# Designing a minibinder for an acyl carrier protein

The target is an acyl carrier protein from a Deltaproteobacteria bacterium.

Target sequence: MELEQATPTRQAVRKRLAILMHEIAGVPLEQITETASVDNEIQMESVAFTELQVAIEEEYQIEIDPILILELNGFGAIADYVHGRIINGNGGHEQQPG

Starting binder: SIDIKKAYEEAKRVYEASFGASEAELQAYLIQLYYIESRLRRALGEAKDPKIIAELESALNQIDKWEKDVGDRILALRQ

A model of the two together, with the target as the first chain:
């Protein structure tokens, strides 16, 4: 069976990522806002962080860099990074015109 | 705020679990140590109380040693 999946929007990735953080790490959904950070509102056990990485990679069939996730720190930036990896992994680079 | 003792004990459990682990498992454990370190280093950058700073520095010093040891073991397995 060939799964024809539309490329998810930035908003769809944000919504799904928040759900994964909630389901895997128990992060309350109301705390996962655009400015939430791994340091504060999105706290989890270290094993949950690696489980979240795997869940994202398997759902979207991408590879993400967990060190970059930690450097980005903020939910909005992390979601944009994940969305960018999805776009690049699903058939091409999205480049912003200069 | 960060619970330094809880974070340190989590790092210790991760390190102790790494003994005898495969290369793939060691890589996952190293990422878990980096996660804990990242949170503690951000807390250190914001800390003002000298007692909190000293506690953070002590925990980070030990976690850095654990990360080095795990990293060295990964490299050894690749040889």
């Amino acid at each position: 069976m060939e799964l024809e999946q539309a490329t998810p929007t930035r908003q769809a990735v944000r919504k799904r990522l928040a759900i994964l953080m909630h389901e895997i790490a128990g992060v309350p959904l109301e705390q996962i806002t655009e400015t939430a950070s791994v340091d504060n509102e999105i706290q989890m056990e270290s094993v949950a962080f690696t489980e979240l990485q795997v869940a994202i990679e398997e759902e979207y069939q991408i590879e993400i860099d967990p060190i970059l996730i930690l450097e980005l720190n903020g939910f909005g930036a992390i979601a944009d990074y994940v969305h960018g990896r999805i776009i690049n992994g699903n058939g091409g680079h999205e480049q912003q015109p200069g | 705020s960060i619970d330094i003792k809880k974070a340190y004990e989590e790092a210790k459990r991760v390190y102790e679990a790494s003994f005898g682990a495969s290369e793939a498992e060691l890589q996952a454990y190293l990422i878990q140590l980096y996660y804990i370190e990242s949170r503690l280093r951000r807390a250190l950058g914001e800390a003002k109380d000298p007692k909190i700073i000293a506690e953070l520095e002590s925990a980070l010093n030990q976690i850095d040693k654990w990360e080095k040891d795990v990293g060295d073991r990964i490299l050894a397995l690749r040889q």

All structures here, and every gain, loss or tie, are computational estimates rather than measurements.

## Design 1: A28V, R42E, G45R

Problem: How do these substitutions in helix 2 compare with the starting binder, our first template?

Solution: The design greatly underperforms in silico. In the template, R42 forms a salt bridge with target D39 and hydrogen-bonds to the backbone of target L70, A28 grazes target T50, and G45 has no steady contact. The variant cannot be placed reliably on the target, and no single substitution can be blamed.

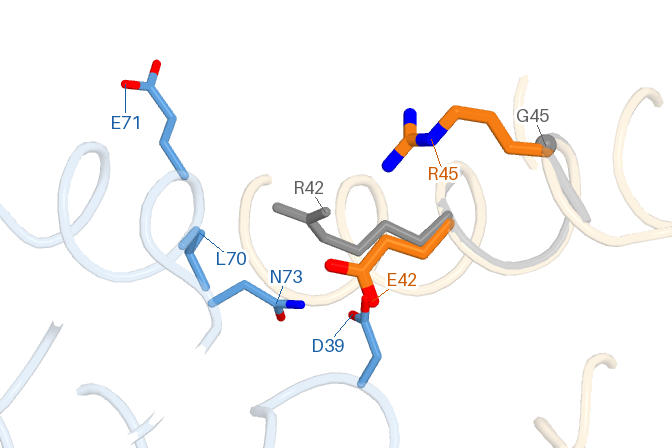
R42E and G45R on the template's pose near target D39, L70 and N73, with old side chains gray, new ones orange and target residues blue. These views use one predicted model apiece and draw its polar contacts as dashes; the text goes by what most predictions agree on, which may be fewer bonds.

## Design 2: E10N, Y34V, R39I

Problem: What happens when E10 in helix 1 changes along with Y34 and R39 in helix 2?

Solution: Computed binding drops sharply, and no dependable pose emerges. Binder E10 had hydrogen-bonded to the side chain and backbone of target S46, Y34 had rested against target I67, and R39 had brushed the target's D39, Q43 and M44. Each replacement is shorter, so lost reach may matter.

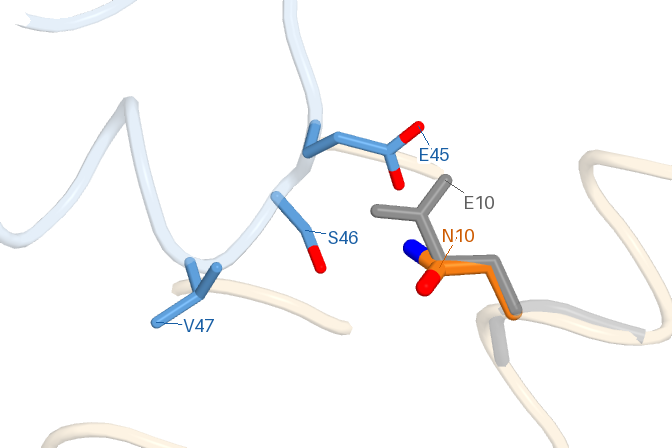
E10N on the template's pose, beside target E45, S46 and V47.

## Design 3: Y34R, S38L, L56A

Problem: What follows from two substitutions in helix 2 and one in helix 3?

Solution: The combination is predicted to be beneficial and becomes the template. Binder position 34 still contacts target I67, position 38 still contacts target L70, and position 56 stays clear of the target. Leucine offers L70 more nonpolar surface than serine does, a plausible source of the gain, though S38L is not tested alone.

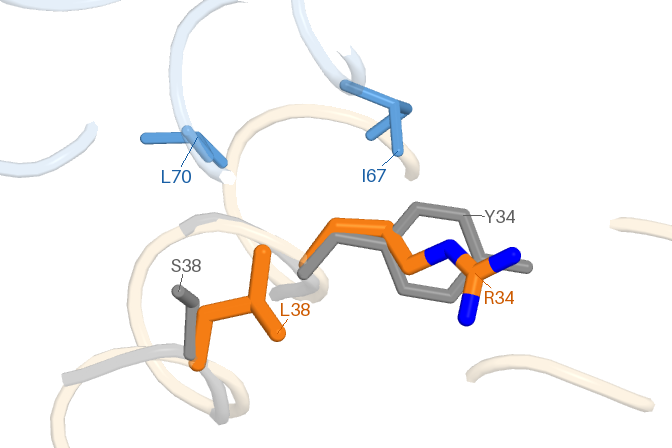
Y34R and S38L with target I67 and L70.

## Design 4: S22D, E37M, R42E

Problem: Does the binder gain or lose from S22D in a loop plus E37M and R42E in helix 2?

Solution: It outperforms the template by a wide margin in silico and replaces it. Binder E42 gives up arginine's salt bridge with target D39 and, despite lying near that like charge, hydrogen-bonds to target N40. Positions 22 and 37 make no steady contact before or after.

Elsewhere, binder I31 reaches target I67 as R34 leaves it, L38 meets target D39, and Y35 gains a hydrogen bond to the backbone of target V38. The binder may be seated better overall, but the credit belongs to the substitutions as a set.

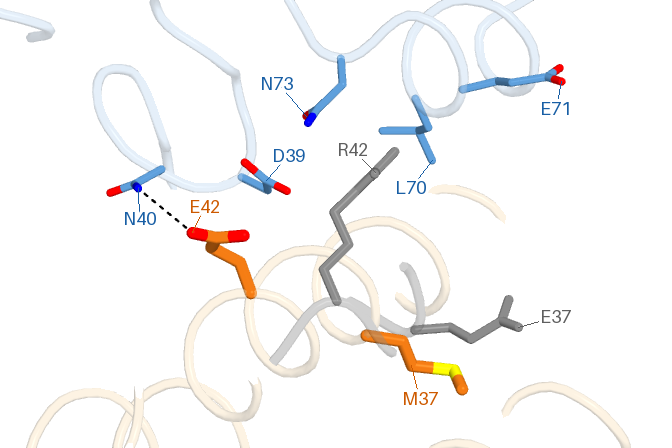
R42E and E37M with target D39, N40, L70 and N73.

## Design 5: Q32E, Y35N, L38E

Problem: How does helix 2 respond to two glutamates and an asparagine?

Solution: The design is far less likely to bind, by the model, which finds no convincing pose. Binder Q32 had lain against target S46, V47 and T50, hydrogen-bonding to T50. Y35 had nestled among target V38, M44, S46, F49 and L70, with L38 also covering L70. Small polar or charged groups probably suit this largely nonpolar surface poorly.

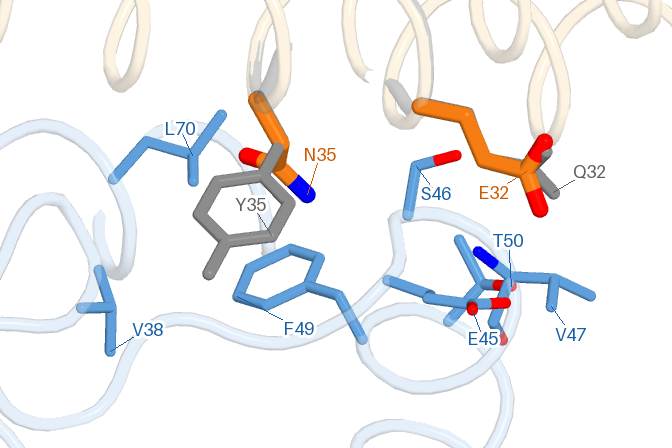
Y35N and Q32E on the template's pose, near target V38, S46, F49 and T50.

## Design 6: A28V

Problem: What does A28V in helix 2 do by itself?

Solution: Computed binding goes up, and this design is the new template. Where alanine only skimmed target T50, valine packs against it, its extra methyl groups presumably filling a small gap. A28V and R42E both appeared in design 1, which casts suspicion on G45R there, although the surrounding sequence differed.

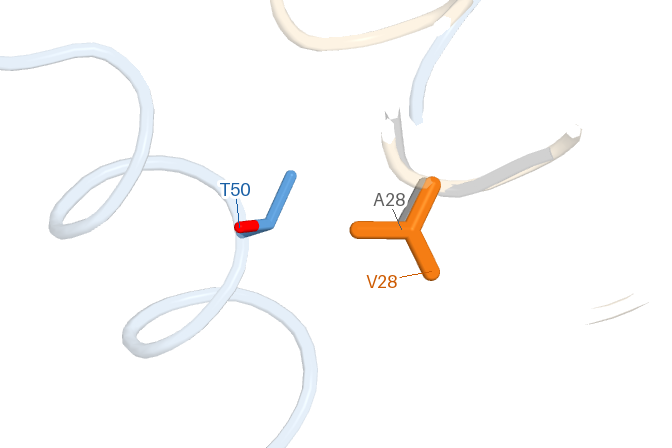
A28V beside target T50.

## Design 7: I31L, Y35F, E42R

Problem: What comes of two conservative substitutions in helix 2 and a return to arginine at 42?

Solution: The result is markedly inferior by the score. Binder L31 misses target F49, which isoleucine reached. F35, lacking a hydroxyl, loses tyrosine's hydrogen bonds to the backbone of target V38 and M44, along with its packing on them. R42 regains the salt bridge with target D39, but the binder's bonds to target N40 disappear. The restored charge pair does not rescue this combination.

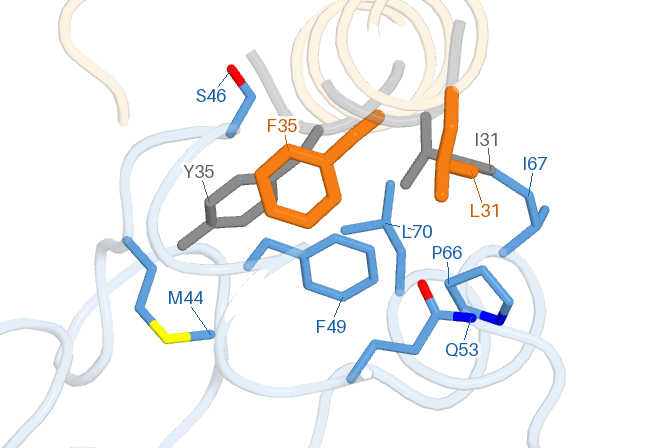
Y35F and I31L with target M44, F49, P66, I67 and L70.

## Design 8: E10Q, V28T, Y35L

Problem: How does the binder fare with an amide at 10, a hydroxyl at 28 and leucine at 35?

Solution: These changes are predicted to be strongly deleterious, leaving the pose uncertain. Q10 removes the charge from a hydrogen-bond partner of target S46, and T28 makes the surface facing target T50 more polar. L35 cannot hydrogen-bond through its side chain to the target backbone as tyrosine did. Any of these could contribute.

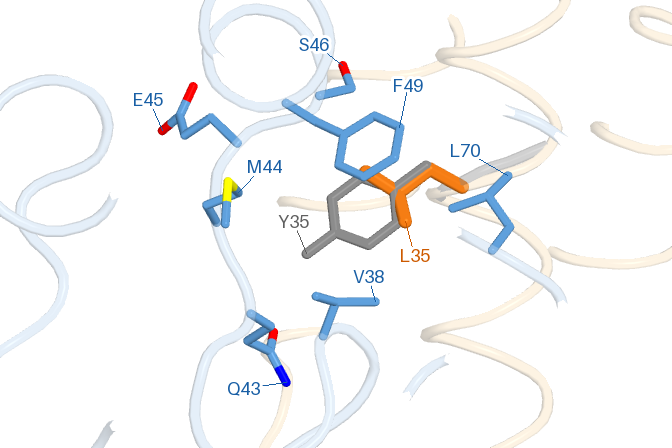
Y35L on the template's pose, among target V38, M44, F49 and L70.

## Design 9: I31R

Problem: What is the effect of arginine at position 31 in helix 2?

Solution: Computed binding falls steeply, and the model settles on no pose. Binder I31 had fitted against target F49, T50, P66 and I67. This mostly hydrophobic patch likely has neither room for a long side chain nor a partner for its charge.

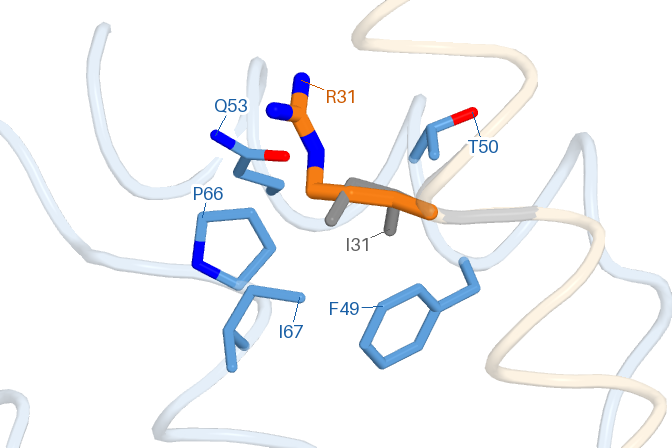
I31R on the template's pose, facing target F49, T50, P66 and I67.

## Design 10: V28T, Y35N, E42R

Problem: Where does this trio in helix 2 stand against the template?

Solution: It underperforms badly in silico, with no trustworthy pose. It alters the valine against target T50, the tyrosine bonded to the backbone of target V38 and M44, and the glutamate bonded to target N40. Each substitution has appeared in another losing combination, so their effects remain entangled.

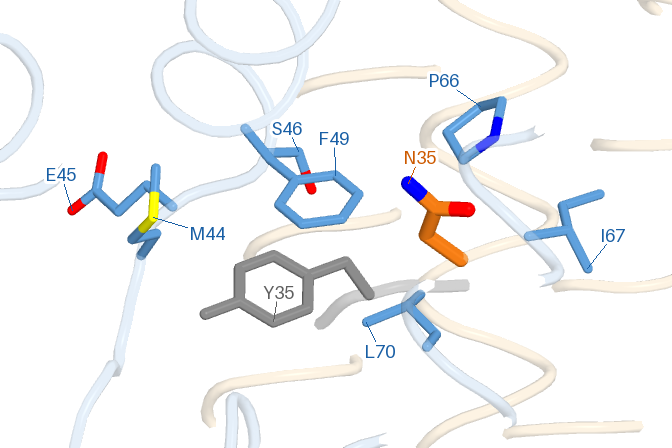
Y35N with target M44, S46, F49 and L70.

## Design 11: V14A, R39K, E42K

Problem: What do alanine in helix 1 and two lysines in helix 2 produce?

Solution: The model rates binding as much less likely. Binder R39 had packed against target Q43 and hydrogen-bonded to the backbone of target M44, whereas K39 merely grazes M44. K42 forms a salt bridge with target D39 but loses N40, and A14 gives up a faint touch on target S46. Binder Y35 also loses its bond to target V38. Again, pairing a charge with D39 is not enough.

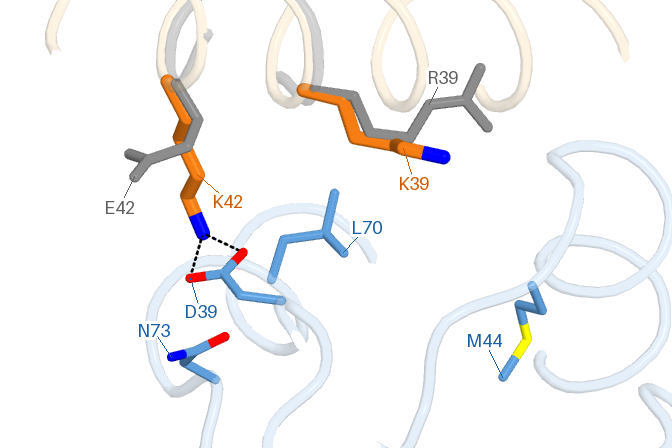
E42K and R39K near target D39, M44 and L70, with the old binder laid onto the new pose.

## Design 12: R39N

Problem: How does asparagine compare with arginine at position 39 in helix 2?

Solution: R39N is predicted to be highly deleterious, and the binder's placement becomes unreliable. Asparagine can donate hydrogen bonds but is probably too short to reach target Q43 and the M44 backbone. Given lysine's weak contact in design 11, arginine's length and broad guanidinium group may both matter.

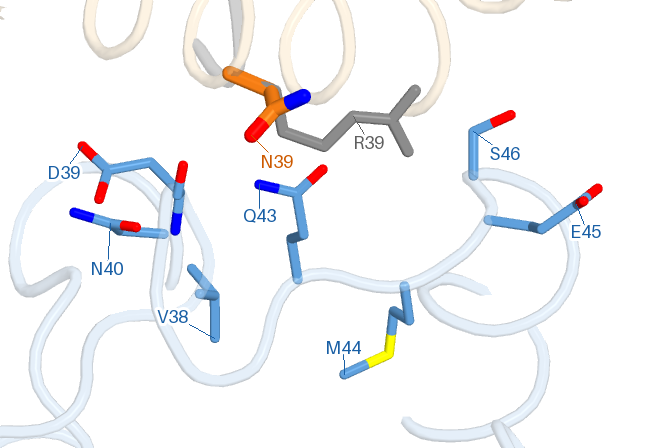
R39N on the template's pose, near target D39, Q43 and M44.

## Design 13: I36H, R39H, E46H

Problem: What happens with three histidines along helix 2?

Solution: The design is far inferior by the score and has no credible pose. Binder I36 had packed against target S46, R39 had engaged target Q43 and M44, and E46 had hydrogen-bonded to target N40. Design 12 suggests that losing R39 could suffice to explain this.

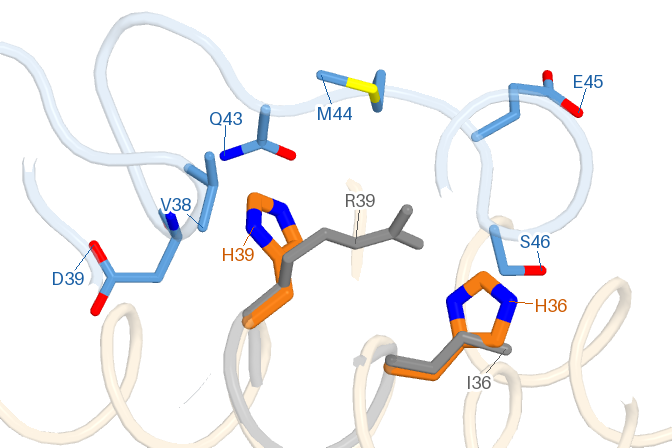
R39H and I36H on the template's pose, near target Q43, M44 and S46.

## Design 14: Y35T

Problem: What does exchanging one hydroxyl-bearing residue for another at 35 do?

Solution: Computed binding plunges, and no pose is well supported. Tyrosine's ring had packed among target M44, F49 and L70 while its hydroxyl was within reach of the backbone of V38 and M44. Threonine likely provides neither the bulk nor the reach. With F35 missing those bonds in design 7, the site appears to want ring and hydroxyl together.

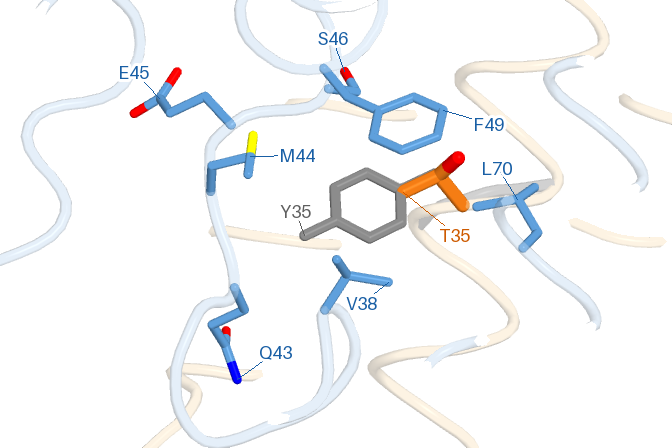
Y35T on the template's pose, among target V38, M44, F49 and L70.

## Design 15: L38F

Problem: How does a larger hydrophobic residue fare at position 38 in helix 2?

Solution: It substantially underperforms leucine in silico. Binder F38 keeps contact with target D39 and L70 and adds target V38. However, binder Y35 loses its packing and hydrogen bond with V38, and I31 loses target I67. The ring seems to crowd Y35 and shift the binder, costing more than it adds.

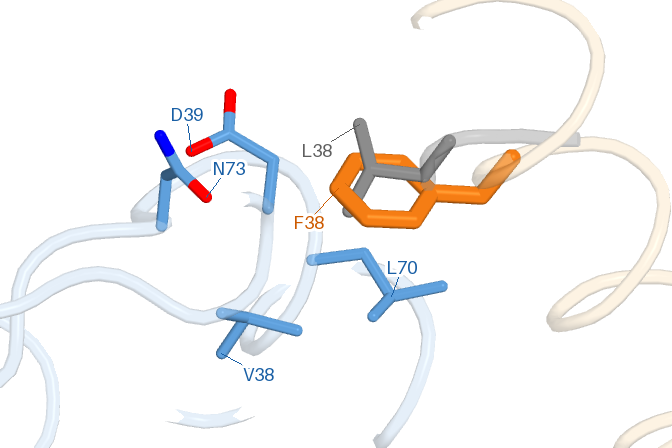
L38F with target V38, D39, L70 and N73.

## Design 16: I36F, E42H, E46Q

Problem: What results from a phenylalanine, a histidine and a glutamine in helix 2?

Solution: Binding becomes far less likely by the model, and the pose is unresolved. Both binder glutamates that hydrogen-bonded to target N40 are replaced, and a bulky ring succeeds I36 against target S46. Crowding or lost hydrogen bonding could be responsible.

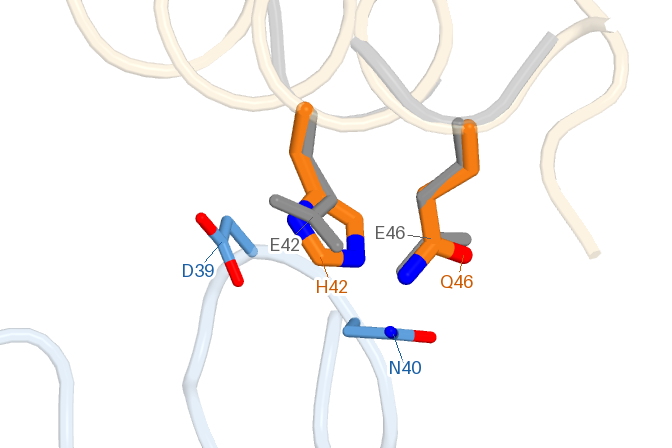
E42H and E46Q on the template's pose, beside target D39 and N40.

## Design 17: E46G

Problem: What does removing the side chain at position 46 in helix 2 do?

Solution: The substitution is predicted to be neutral, and the template keeps E46. Glycine loses the hydrogen bond to target N40 and makes no steady contact. That bond appears dispensable, perhaps because water can replace it, so the losses in designs 13 and 16 more likely arise from their other substitutions.

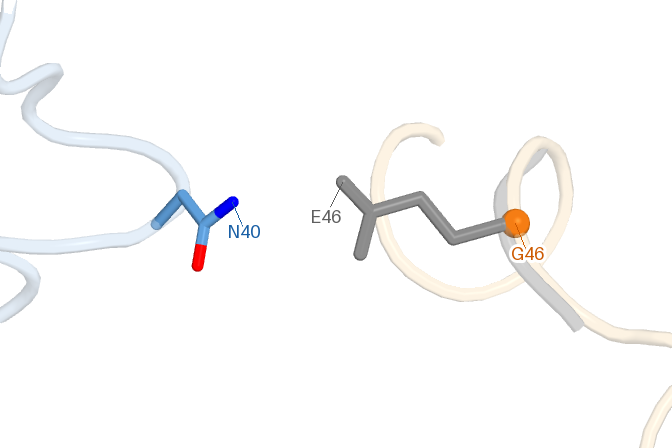
E46G beside target N40.

## Design 18: E10L, Y35F, L38R

Problem: How do leucine in helix 1 and phenylalanine and arginine in helix 2 perform together?

Solution: Computed binding goes down heavily, with no reliable pose. The side chains of binder L10 and F35 cannot make their predecessors' hydrogen bonds to target S46 and to the backbone of target V38 and M44. R38 puts a charge where leucine covered target L70. Their separate costs are unknown.

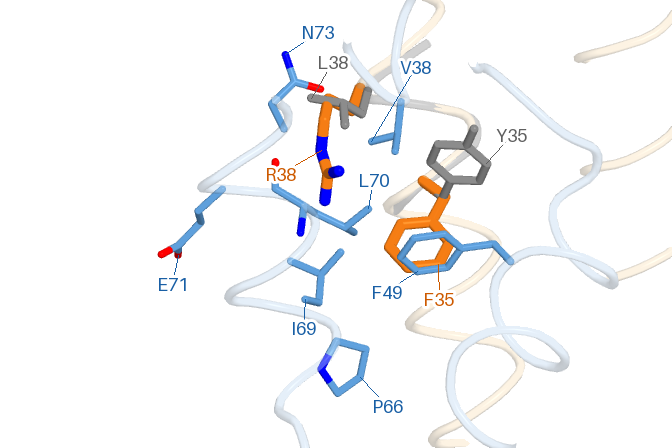
Y35F and L38R on the template's pose, near target V38, F49 and L70.

## What the target wants

The best binder is design 6, which carries S22D, A28V, Y34R, E37M, S38L, R42E and L56A. It far outperforms the starting binder in silico and has a confidently predicted interface.

Final binder: SIDIKKAYEEAKRVYEASFGADEAELQVYLIQLRYIMLRLREALGEAKDPKIIAEAESALNQIDKWEKDVGDRILALRQ

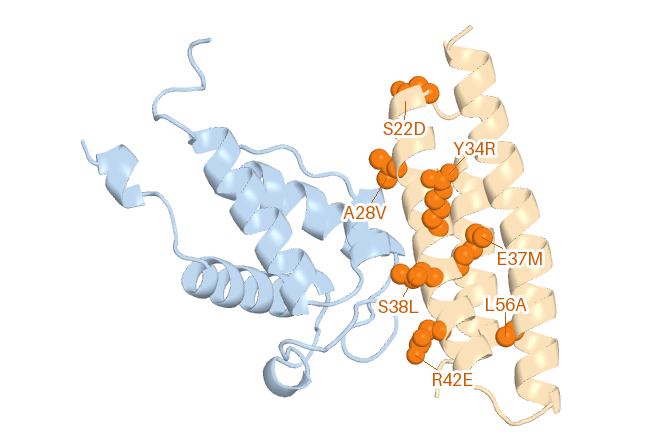
The whole final complex, with the target pale blue, the binder pale orange and side chains that differ from the start as orange spheres.

The predictions favor a helix 2 that fits nonpolar side chains closely to the target while hydrogen-bonding to its loop backbone. Single substitutions give the firmest evidence, supporting binder V28 against target T50, I31 against the F49 and P66 patch, L38 over L70, Y35 bonded to the backbone of V38 and M44, and R39 reaching Q43 and M44.

Less certain, because they change only in combinations, are binder E10 and I36 at target S46, Q32 at T50, R34 at I67 and E42 at N40. Binder E46 appears optional.

The predictions disfavor charge at binder position 31, aromatic bulk at 38, and shorter side chains at 35 and 39. They also caution against giving up a close fit and hydrogen bonds for a salt bridge with target D39.